# Shaping a minibinder against nucleoside diphosphate kinase

The starting design is a 69-residue minibinder that meets its target, nucleoside diphosphate kinase from Haloarcula marismortui, with its second and third helices and the long loop between them. All structures and binding effects described here are computed predictions, not measurements.

Target sequence: MSEHERTFVMVKPDGVQRGLIGDIVSRFEDRGLKMVGGKFMQIDQELAEEHYGEHEDKPFFDGLVDFITSGPVFAMVWEGQDATRQVRTMMGETDPAESAPGTIRGDYGLDLGRNVIHGSDHEDEGANEREIELFFDEAELVDWDQIDSSWLYE

Starting binder: QILKFSDEQFDELLELAEEYSELDKDVRSIVKKLLNEEDNELKPFPGGLDPNDKLIVEFYDKAMEIANR

Predicted starting complex, target first:
Amino acid sequence: MSEHERTFVMVKPDGVQRGLIGDIVSRFEDRGLKMVGGKFMQIDQELAEEHYGEHEDKPFFDGLVDFITSGPVFAMVWEGQDATRQVRTMMGETDPAESAPGTIRGDYGLDLGRNVIHGSDHEDEGANEREIELFFDEAELVDWDQIDSSWLYE
Amino acid sequence: QILKFSDEQFDELLELAEEYSELDKDVRSIVKKLLNEEDNELKPFPGGLDPNDKLIVEFYDKAMEIANR
Repeated sequence: MSEHERTFVMVKPDGVQRGLIGDIVSRFEDRGLKMVGGKFMQIDQELAEEHYGEHEDKPFFDGLVDFITSGPVFAMVWEGQDATRQVRTMMGETDPAESAPGTIRGDYGLDLGRNVIHGSDHEDEGANEREIELFFDEAELVDWDQIDSSWLYE
Repeated sequence: QILKFSDEQFDELLELAEEYSELDKDVRSIVKKLLNEEDNELKPFPGGLDPNDKLIVEFYDKAMEIANR
């Protein structure tokens, strides 16, 4: 049985400012992932502090909160087989300079501190579910059928 | 916040950096960019970098323990 799952993805403020939302969405759709949630939003202080809450005692916490609240983001939920790992693979490495051409960061990023996109960590069990619940109400998620699913999965 | 180290603390930091750099090439690249060997400093974790890389966060936590001794 194929394992289908949902993952949280966010075009960060730098990616939004650079006009990359459409290019990024197109990559996930071309891969065969199904969008089940999407919203253009401004993250407020409280949400940012909860999102980064495991780092609240670290000296870089304020910088993280300041950046993610510095401009709007495009928050998304994508569904598909092994979606959390697939999104992370498509993003490339954490450092854009080490990311292969063809990955989002390898094609669009230069600076370590401006790496364009966030995706839930597939090595952190439950992170996808936690981040989806943090950013989306269940009513904002859409359960729909892709007409092409038999061409993506046996 | 730039972390500053004594010569002895910085030697310990370099050993830690070598250990983590052997675990992952991406971690190696990031650690190399954060270290300032000329001034015995570690640059702050960038605010625009997503902290979902557990190894680099762990490295930074241990570096802070060294600096706070």

Binder helix 2 lies against the target's Glu93, Thr94, Asp95 and Glu98. The connecting loop reaches target Lys12, Leu112 and His118, while helix 3 rests along target Lys58, Pro59 and Phe60. Each round alters the parent sequence, meaning the best design so far, and is compared with it.

## The two helices and the centre of the loop

Round 1. What follows from changing serine 29 to lysine in helix 2?

Prediction: The variant underperforms in silico. Ser29 hydrogen-bonds to target Asp95 and rests against target Glu98, whereas the lysine version cannot be placed reliably on the target. A positive charge looks suited to these acidic neighbours, but the site may need a short side chain.

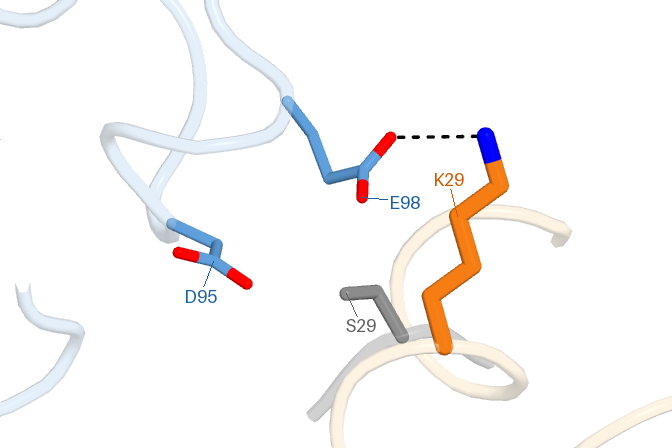
Serine 29 to lysine, with the old side chain in gray, the new one in orange and target Asp95 and Glu98 in blue. The close-ups each come from a single predicted structure, whose polar contacts are dashed; only those that persist from model to model count as bonds in the text.

Round 2. How does the design respond to changing aspartate 61 to threonine in helix 3?

Prediction: Computed binding is essentially unchanged, and the parent sequence stays. Threonine still touches target Lys58 but cannot form the aspartate's salt bridge, which suggests that this charge pair is dispensable.

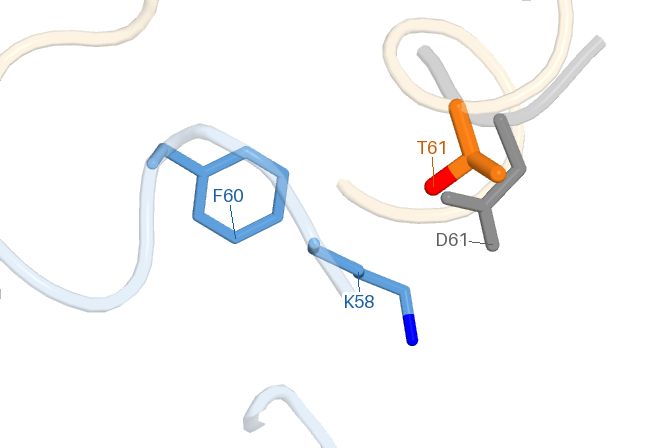
Aspartate 61 to threonine beside target Lys58 and Phe60.

Round 3. In the loop, what does changing aspartate 50 to asparagine do?

Prediction: It is predicted to impair binding. Asp50 lies against target His118 and hydrogen-bonds to it; with asparagine, the binder's position becomes uncertain. The two side chains are nearly equal in size, so the lost charge or altered hydrogen bonding is the likely cause.

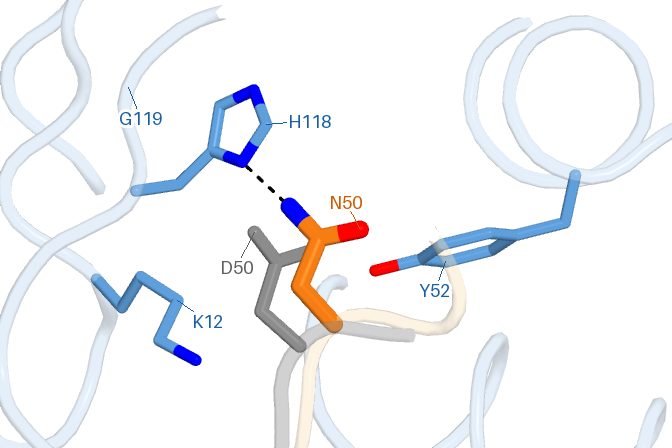
Aspartate 50 to asparagine near target Lys12, Tyr52 and His118.

Round 4. What about serine 29 to arginine?

Prediction: This replacement underperforms in silico. No dependable complex emerges to show what becomes of the serine's hydrogen bond to target Asp95. Arginine and lysine are both long and positive, so either length or charge could be responsible.

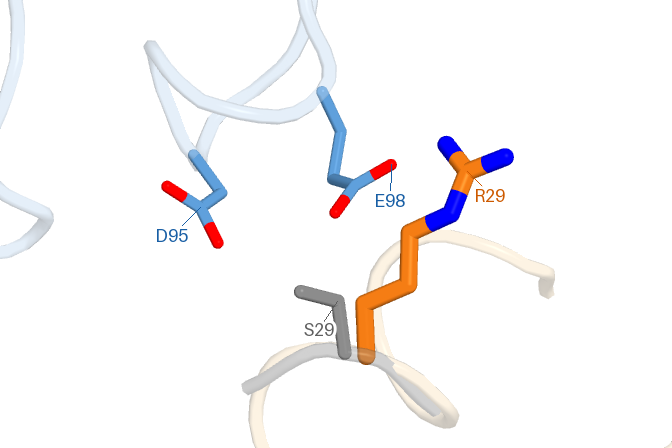
Serine 29 to arginine beside target Asp95 and Glu98.

Round 5. How does aspartate 50 to leucine fare?

Prediction: Leucine is predicted to impair binding, and the model settles on no trustworthy arrangement. Its side chain branches like aspartate's but cannot hydrogen-bond to target His118, so shape alone appears insufficient.

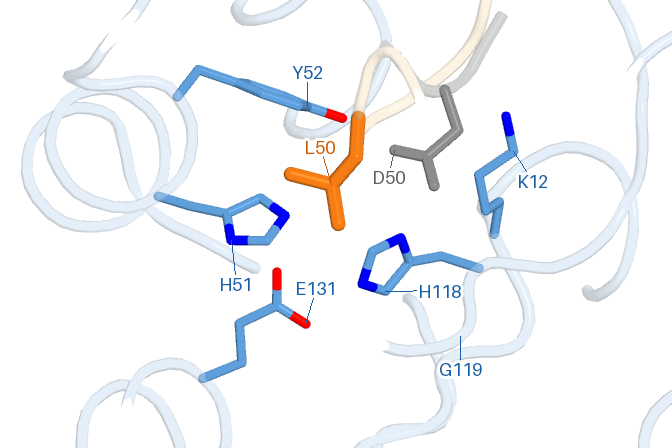
Aspartate 50 to leucine, overlaid on the parent's pose, near target Lys12, Tyr52 and His118.

Round 6. What happens when glycine 48 to histidine is paired with aspartate 50 to histidine?

Prediction: The pair underperforms in silico, so the starting design remains the parent sequence. There, the Gly48 backbone hydrogen-bonds to target Lys12 while Asp50 engages target His118. Two added rings might crowd the loop, but the variant's placement is too uncertain to tell, and their effects cannot be separated.

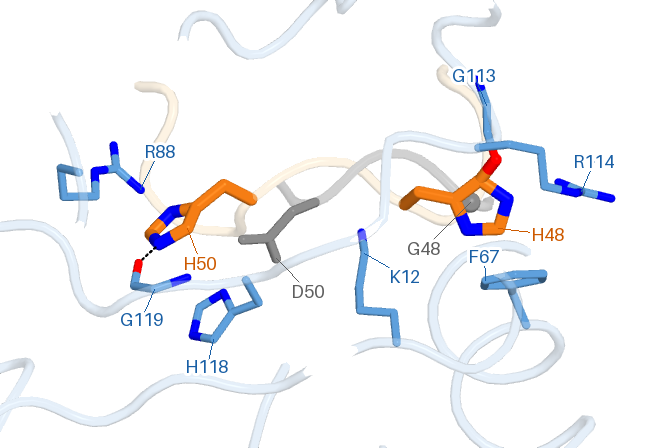
Glycine 48 to histidine and aspartate 50 to histidine near target Lys12, Arg114 and His118.

## The loop near target Thr94 and Arg105

Round 7. What comes of combining two loop replacements, asparagine 36 to aspartate and leucine 49 to methionine?

Prediction: Together they are predicted to improve binding, and both are carried forward. Position 36 has no lasting contact with the target in either form. Met49 nestles against target Thr94 and Leu112 as leucine does, while binder Phe45 loses touch with target Leu64. Flexible methionine may fit this surface better, but the contacts do not explain the gain, and neither replacement can be credited alone.

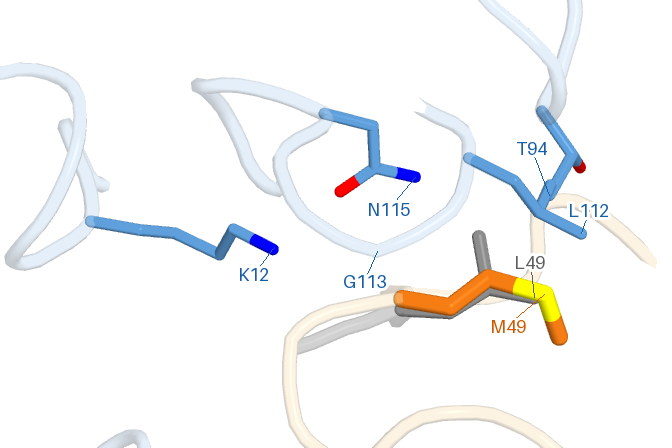
Leucine 49 to methionine near target Thr94, Leu112 and Asn115.

Round 8. Further along the loop, what is the effect of asparagine 52 to aspartate?

Prediction: The variant outperforms the parent sequence in silico and takes its place. In the parent, Asn52 touches target Arg88 and hydrogen-bonds to it through the backbone. Asp52 keeps that bond and adds a hydrogen bond to target Thr94 and a salt bridge to target Arg105. Elsewhere, binder Lys54 pairs with target Asp121, and binder Asp26 loses a hydrogen bond to target Thr94. A negative charge near these arginines plausibly explains the gain.

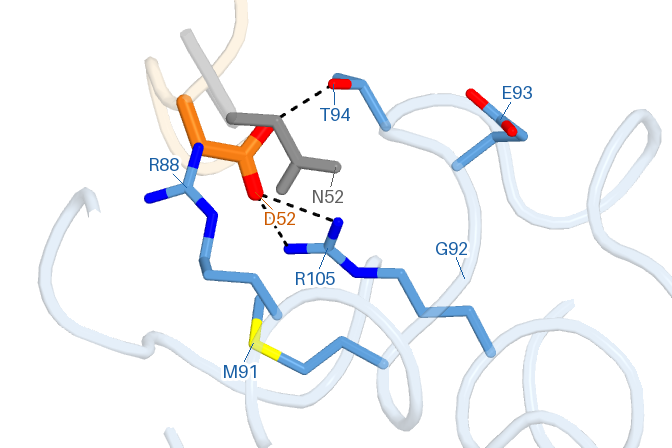
Asparagine 52 to aspartate among target Arg88, Thr94 and Arg105.

Round 9. What does aspartate 52 to lysine do?

Prediction: It is predicted to impair binding severely. Lysine keeps the backbone bond to target Arg88 and reaches the backbone of target Gly92, but gives up the links to target Thr94 and Arg105. That arginine pairs with binder Asp50 instead. A positive side chain is probably unwelcome in these positive surroundings.

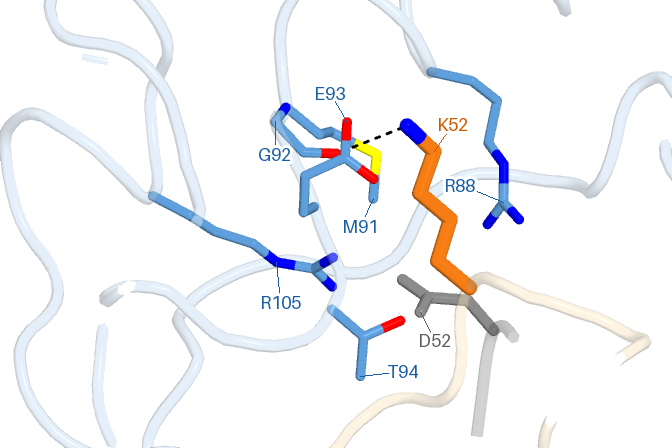
Aspartate 52 to lysine among target Arg88, Gly92, Thr94 and Arg105.

## Helix 3 and the loop near target His55 and His118

Round 10. In helix 3, how does valine 57 to serine fare?

Prediction: Serine is predicted to improve binding and joins the parent sequence. Val57 presses against target His55 and Lys58, whereas Ser57 only grazes the histidine. Target Thr94 gains contact with binder Ile30 and a hydrogen bond from the backbone of binder Asp53, while losing contact with binder Ile56. Binder Pro51 also parts from target Tyr52. The smaller, polar side chain may let the binder settle differently, with the benefit arising elsewhere.

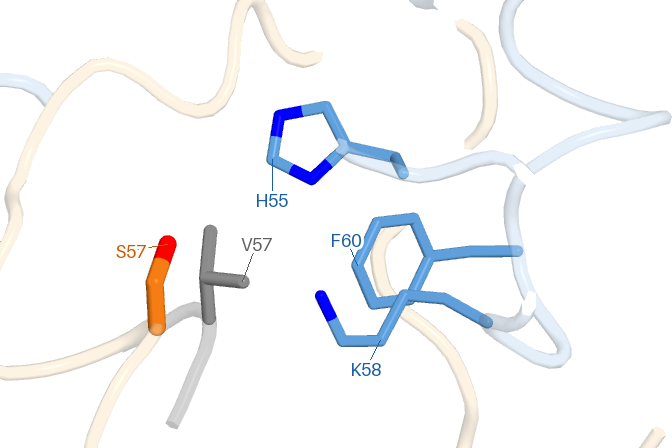
Valine 57 to serine beside target His55, Lys58 and Phe60.

Round 11. What results from aspartate 50 to isoleucine together with proline 51 to histidine?

Prediction: The pair underperforms by a wide margin in silico and yields no reliable bound structure. In the current parent sequence, Asp50 touches target Lys12, hydrogen-bonds to target Tyr52 and His118, pairs with target Arg105 and bonds through its backbone to target Asn115. Pro51 sits against target His55 and Leu64. Isoleucine cannot supply those polar side-chain links, and losing proline may loosen the loop, though each one's share is unknown.

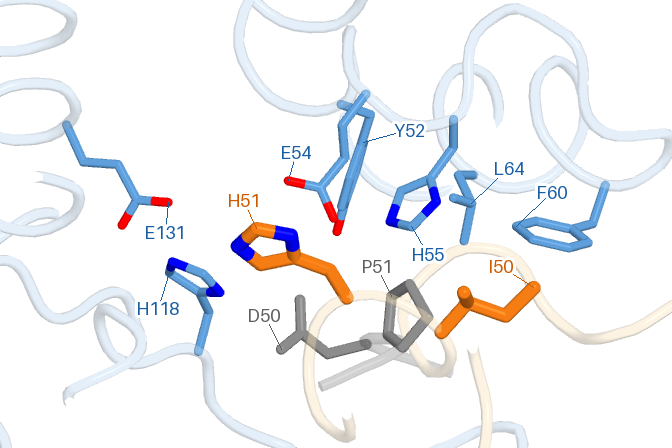
Aspartate 50 to isoleucine and proline 51 to histidine, overlaid on the parent's pose, near target Tyr52, His55, Leu64 and His118.

Round 12. How does the design take isoleucine 30 to glutamine, in helix 2, along with aspartate 50 to glutamate?

Prediction: The combination is predicted to impair binding. Gln30 retains the isoleucine's contacts with target Thr94 and Leu112. Glu50 keeps the hydrogen bonds but forms its salt bridge with target Lys12 in place of Arg105. Binder Asp26 and Asp53 each lose an interaction with target Thr94, and binder Pro46 leaves target Leu112. The longer acid may displace the loop, or glutamine may suit a nonpolar contact poorly; this round cannot distinguish them.

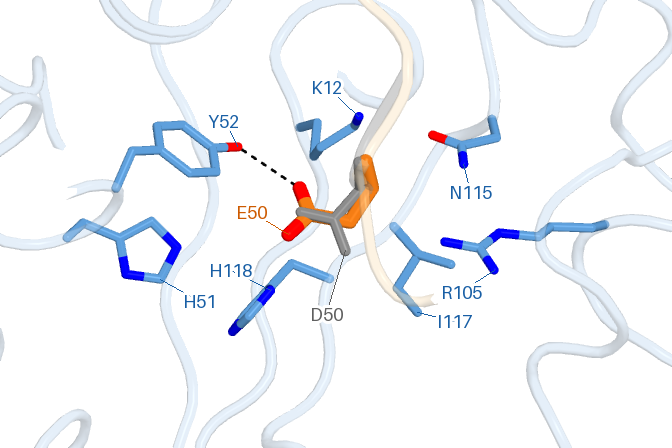
Aspartate 50 to glutamate among target Lys12, Tyr52, Arg105 and His118.

## The target's Lys58 to Phe60 rim and its arginine site

Round 13. Near the binder's amino terminus, what does leucine 3 to tyrosine do?

Prediction: It underperforms sharply in silico. Leu3 has no consistent contact with the target, while Tyr3 reaches target Pro59. Meanwhile binder Pro44 leaves target Phe60, and binder Asp26 and Asp53 each lose an interaction with target Thr94. The ring may gain its contact at the cost of shifting the rest of the interface.

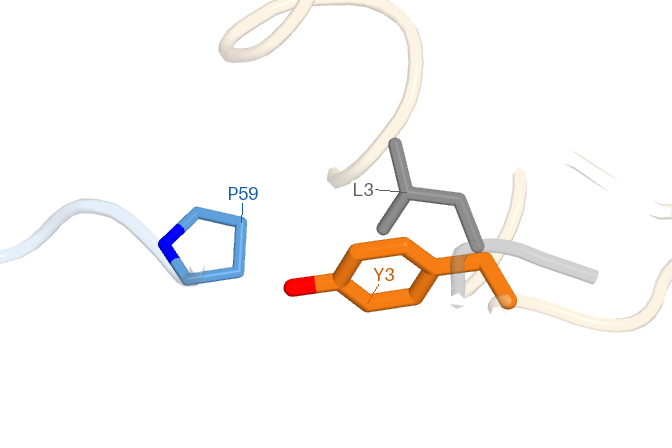
Leucine 3 to tyrosine beside target Pro59.

Round 14. Back in the loop, what about aspartate 52 to leucine?

Prediction: Leucine is predicted to impair binding greatly. It abandons target Arg88, Thr94 and Arg105 and lies against target Tyr52 and His118. Neighbouring binder Asp50 and Pro51 lose contact with target Lys12 and His55, respectively. Without the acid, the loop appears to rearrange unfavorably.

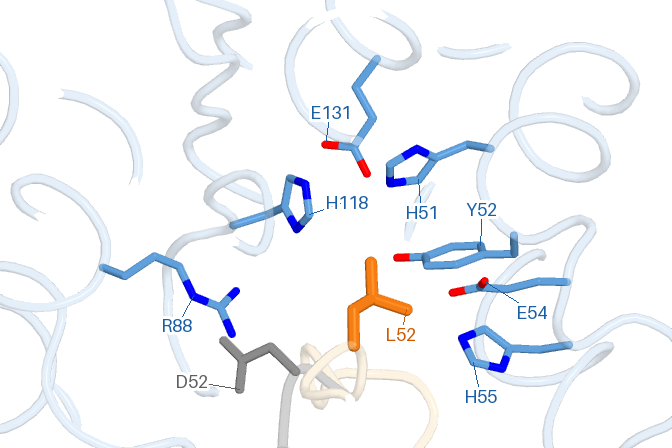
Aspartate 52 to leucine near target Tyr52, His55, Arg88 and His118.

Round 15. What is the effect of phenylalanine 45 to isoleucine, earlier in the loop?

Prediction: The variant underperforms in silico. Both side chains touch target Phe60, but an aromatic ring may meet that ring more fully than a branched aliphatic group can. Among several shifts elsewhere, the backbone bond from binder Asp53 to target Thr94 disappears.

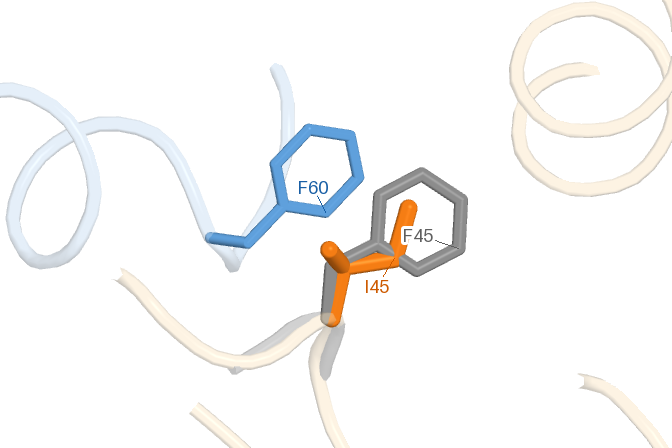
Phenylalanine 45 to isoleucine beside target Phe60.

Round 16. What happens with aspartate 26 to asparagine, in helix 2, plus aspartate 52 to asparagine?

Prediction: Together they are predicted to impair binding markedly. Asp26 sits close to the like charges of target Glu93 and Asp95; Asn26 removes that opposition and hydrogen-bonds to the glutamate. Asn52, however, loses target Thr94 and Arg105 and turns toward target His118 and Gly119. Because it reverses round 8, the change at 52 probably contributes, but the effect of Asn26 alone is unknown.

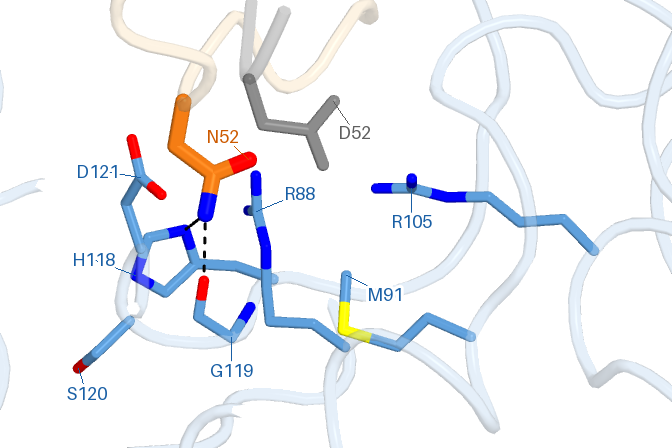
Aspartate 52 to asparagine near target Arg88, Arg105, His118 and Gly119.

Round 17. In binder helix 3, how does tyrosine 60 to phenylalanine fare?

Prediction: It underperforms the parent sequence in silico. Either ring rests on target Pro59 and Phe60, so the contacts do not reveal why removing the hydroxyl matters.

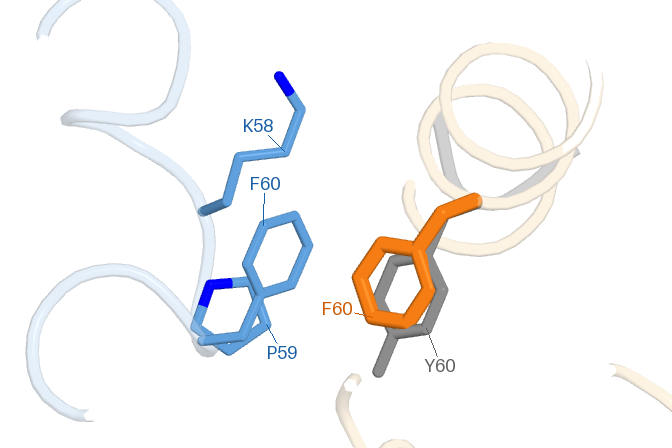
Binder tyrosine 60 to phenylalanine beside target Lys58, Pro59 and Phe60.

Round 18. What follows from aspartate 61 to arginine?

Prediction: Arginine is predicted to impair binding strongly. It touches target Lys58 without the aspartate's salt bridge, and binder Asp26, Pro44 and Asp53 lose interactions with target Asp95, Phe60 and Thr94, respectively. Since threonine drops the same bridge at no evident cost in round 2, arginine's bulk or its positive charge beside the lysine is the likelier cause.

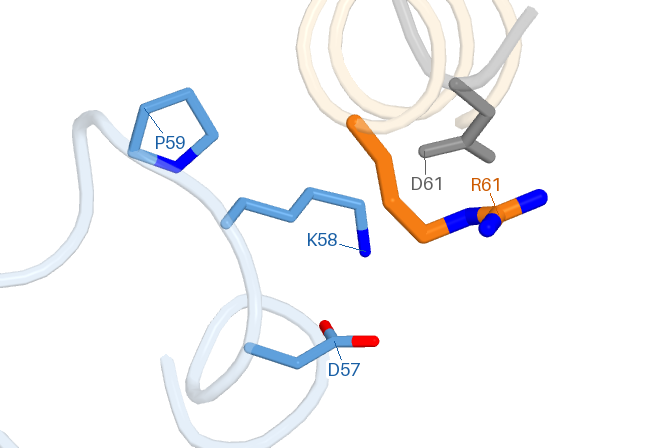
Aspartate 61 to arginine beside target Asp57, Lys58 and Pro59.

## The whole interface

The best design overall comes from round 10: QILKFSDEQFDELLELAEEYSELDKDVRSIVKKLLDEEDNELKPFPGGMDPDDKLISEFYDKAMEIANR

It carries asparagine 36 to aspartate, leucine 49 to methionine, asparagine 52 to aspartate and valine 57 to serine. It far outperforms the starting design in silico, and its interface is modelled with confidence.

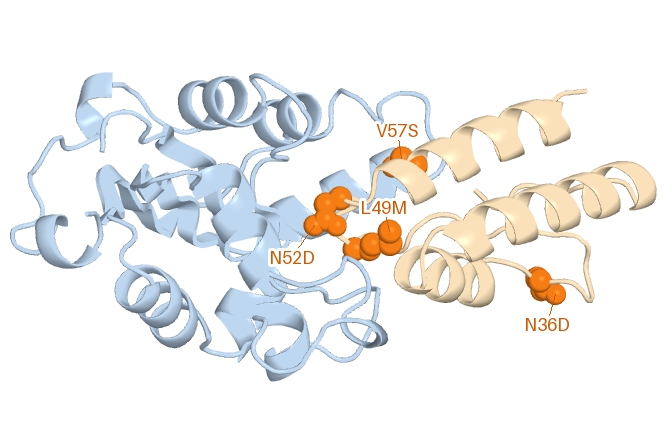
The final complex, with the target in pale blue, the binder in pale orange and side chains that differ from the start as orange spheres.

Against this target, the predictions favor short acidic side chains at binder positions 50 and 52. Asp50 engages target Lys12, Tyr52, Arg105 and His118, while Asp52 engages target Arg88, Thr94 and Arg105. Around them, the favored design places nonpolar Ile30 and Met49 against target Thr94 and Leu112, and aromatic Phe45 and Tyr60 against target Phe60. Small, polar serine is preferred at binder positions 29 and 57, and position 61 appears to accept aspartate or threonine.

The predictions argue against long, positive side chains at binder positions 29, 52 and 61, against neutralizing Asp50 or Asp52, and against tyrosine at position 3. They favor keeping the loop's polar network intact over adding a contact at the rim.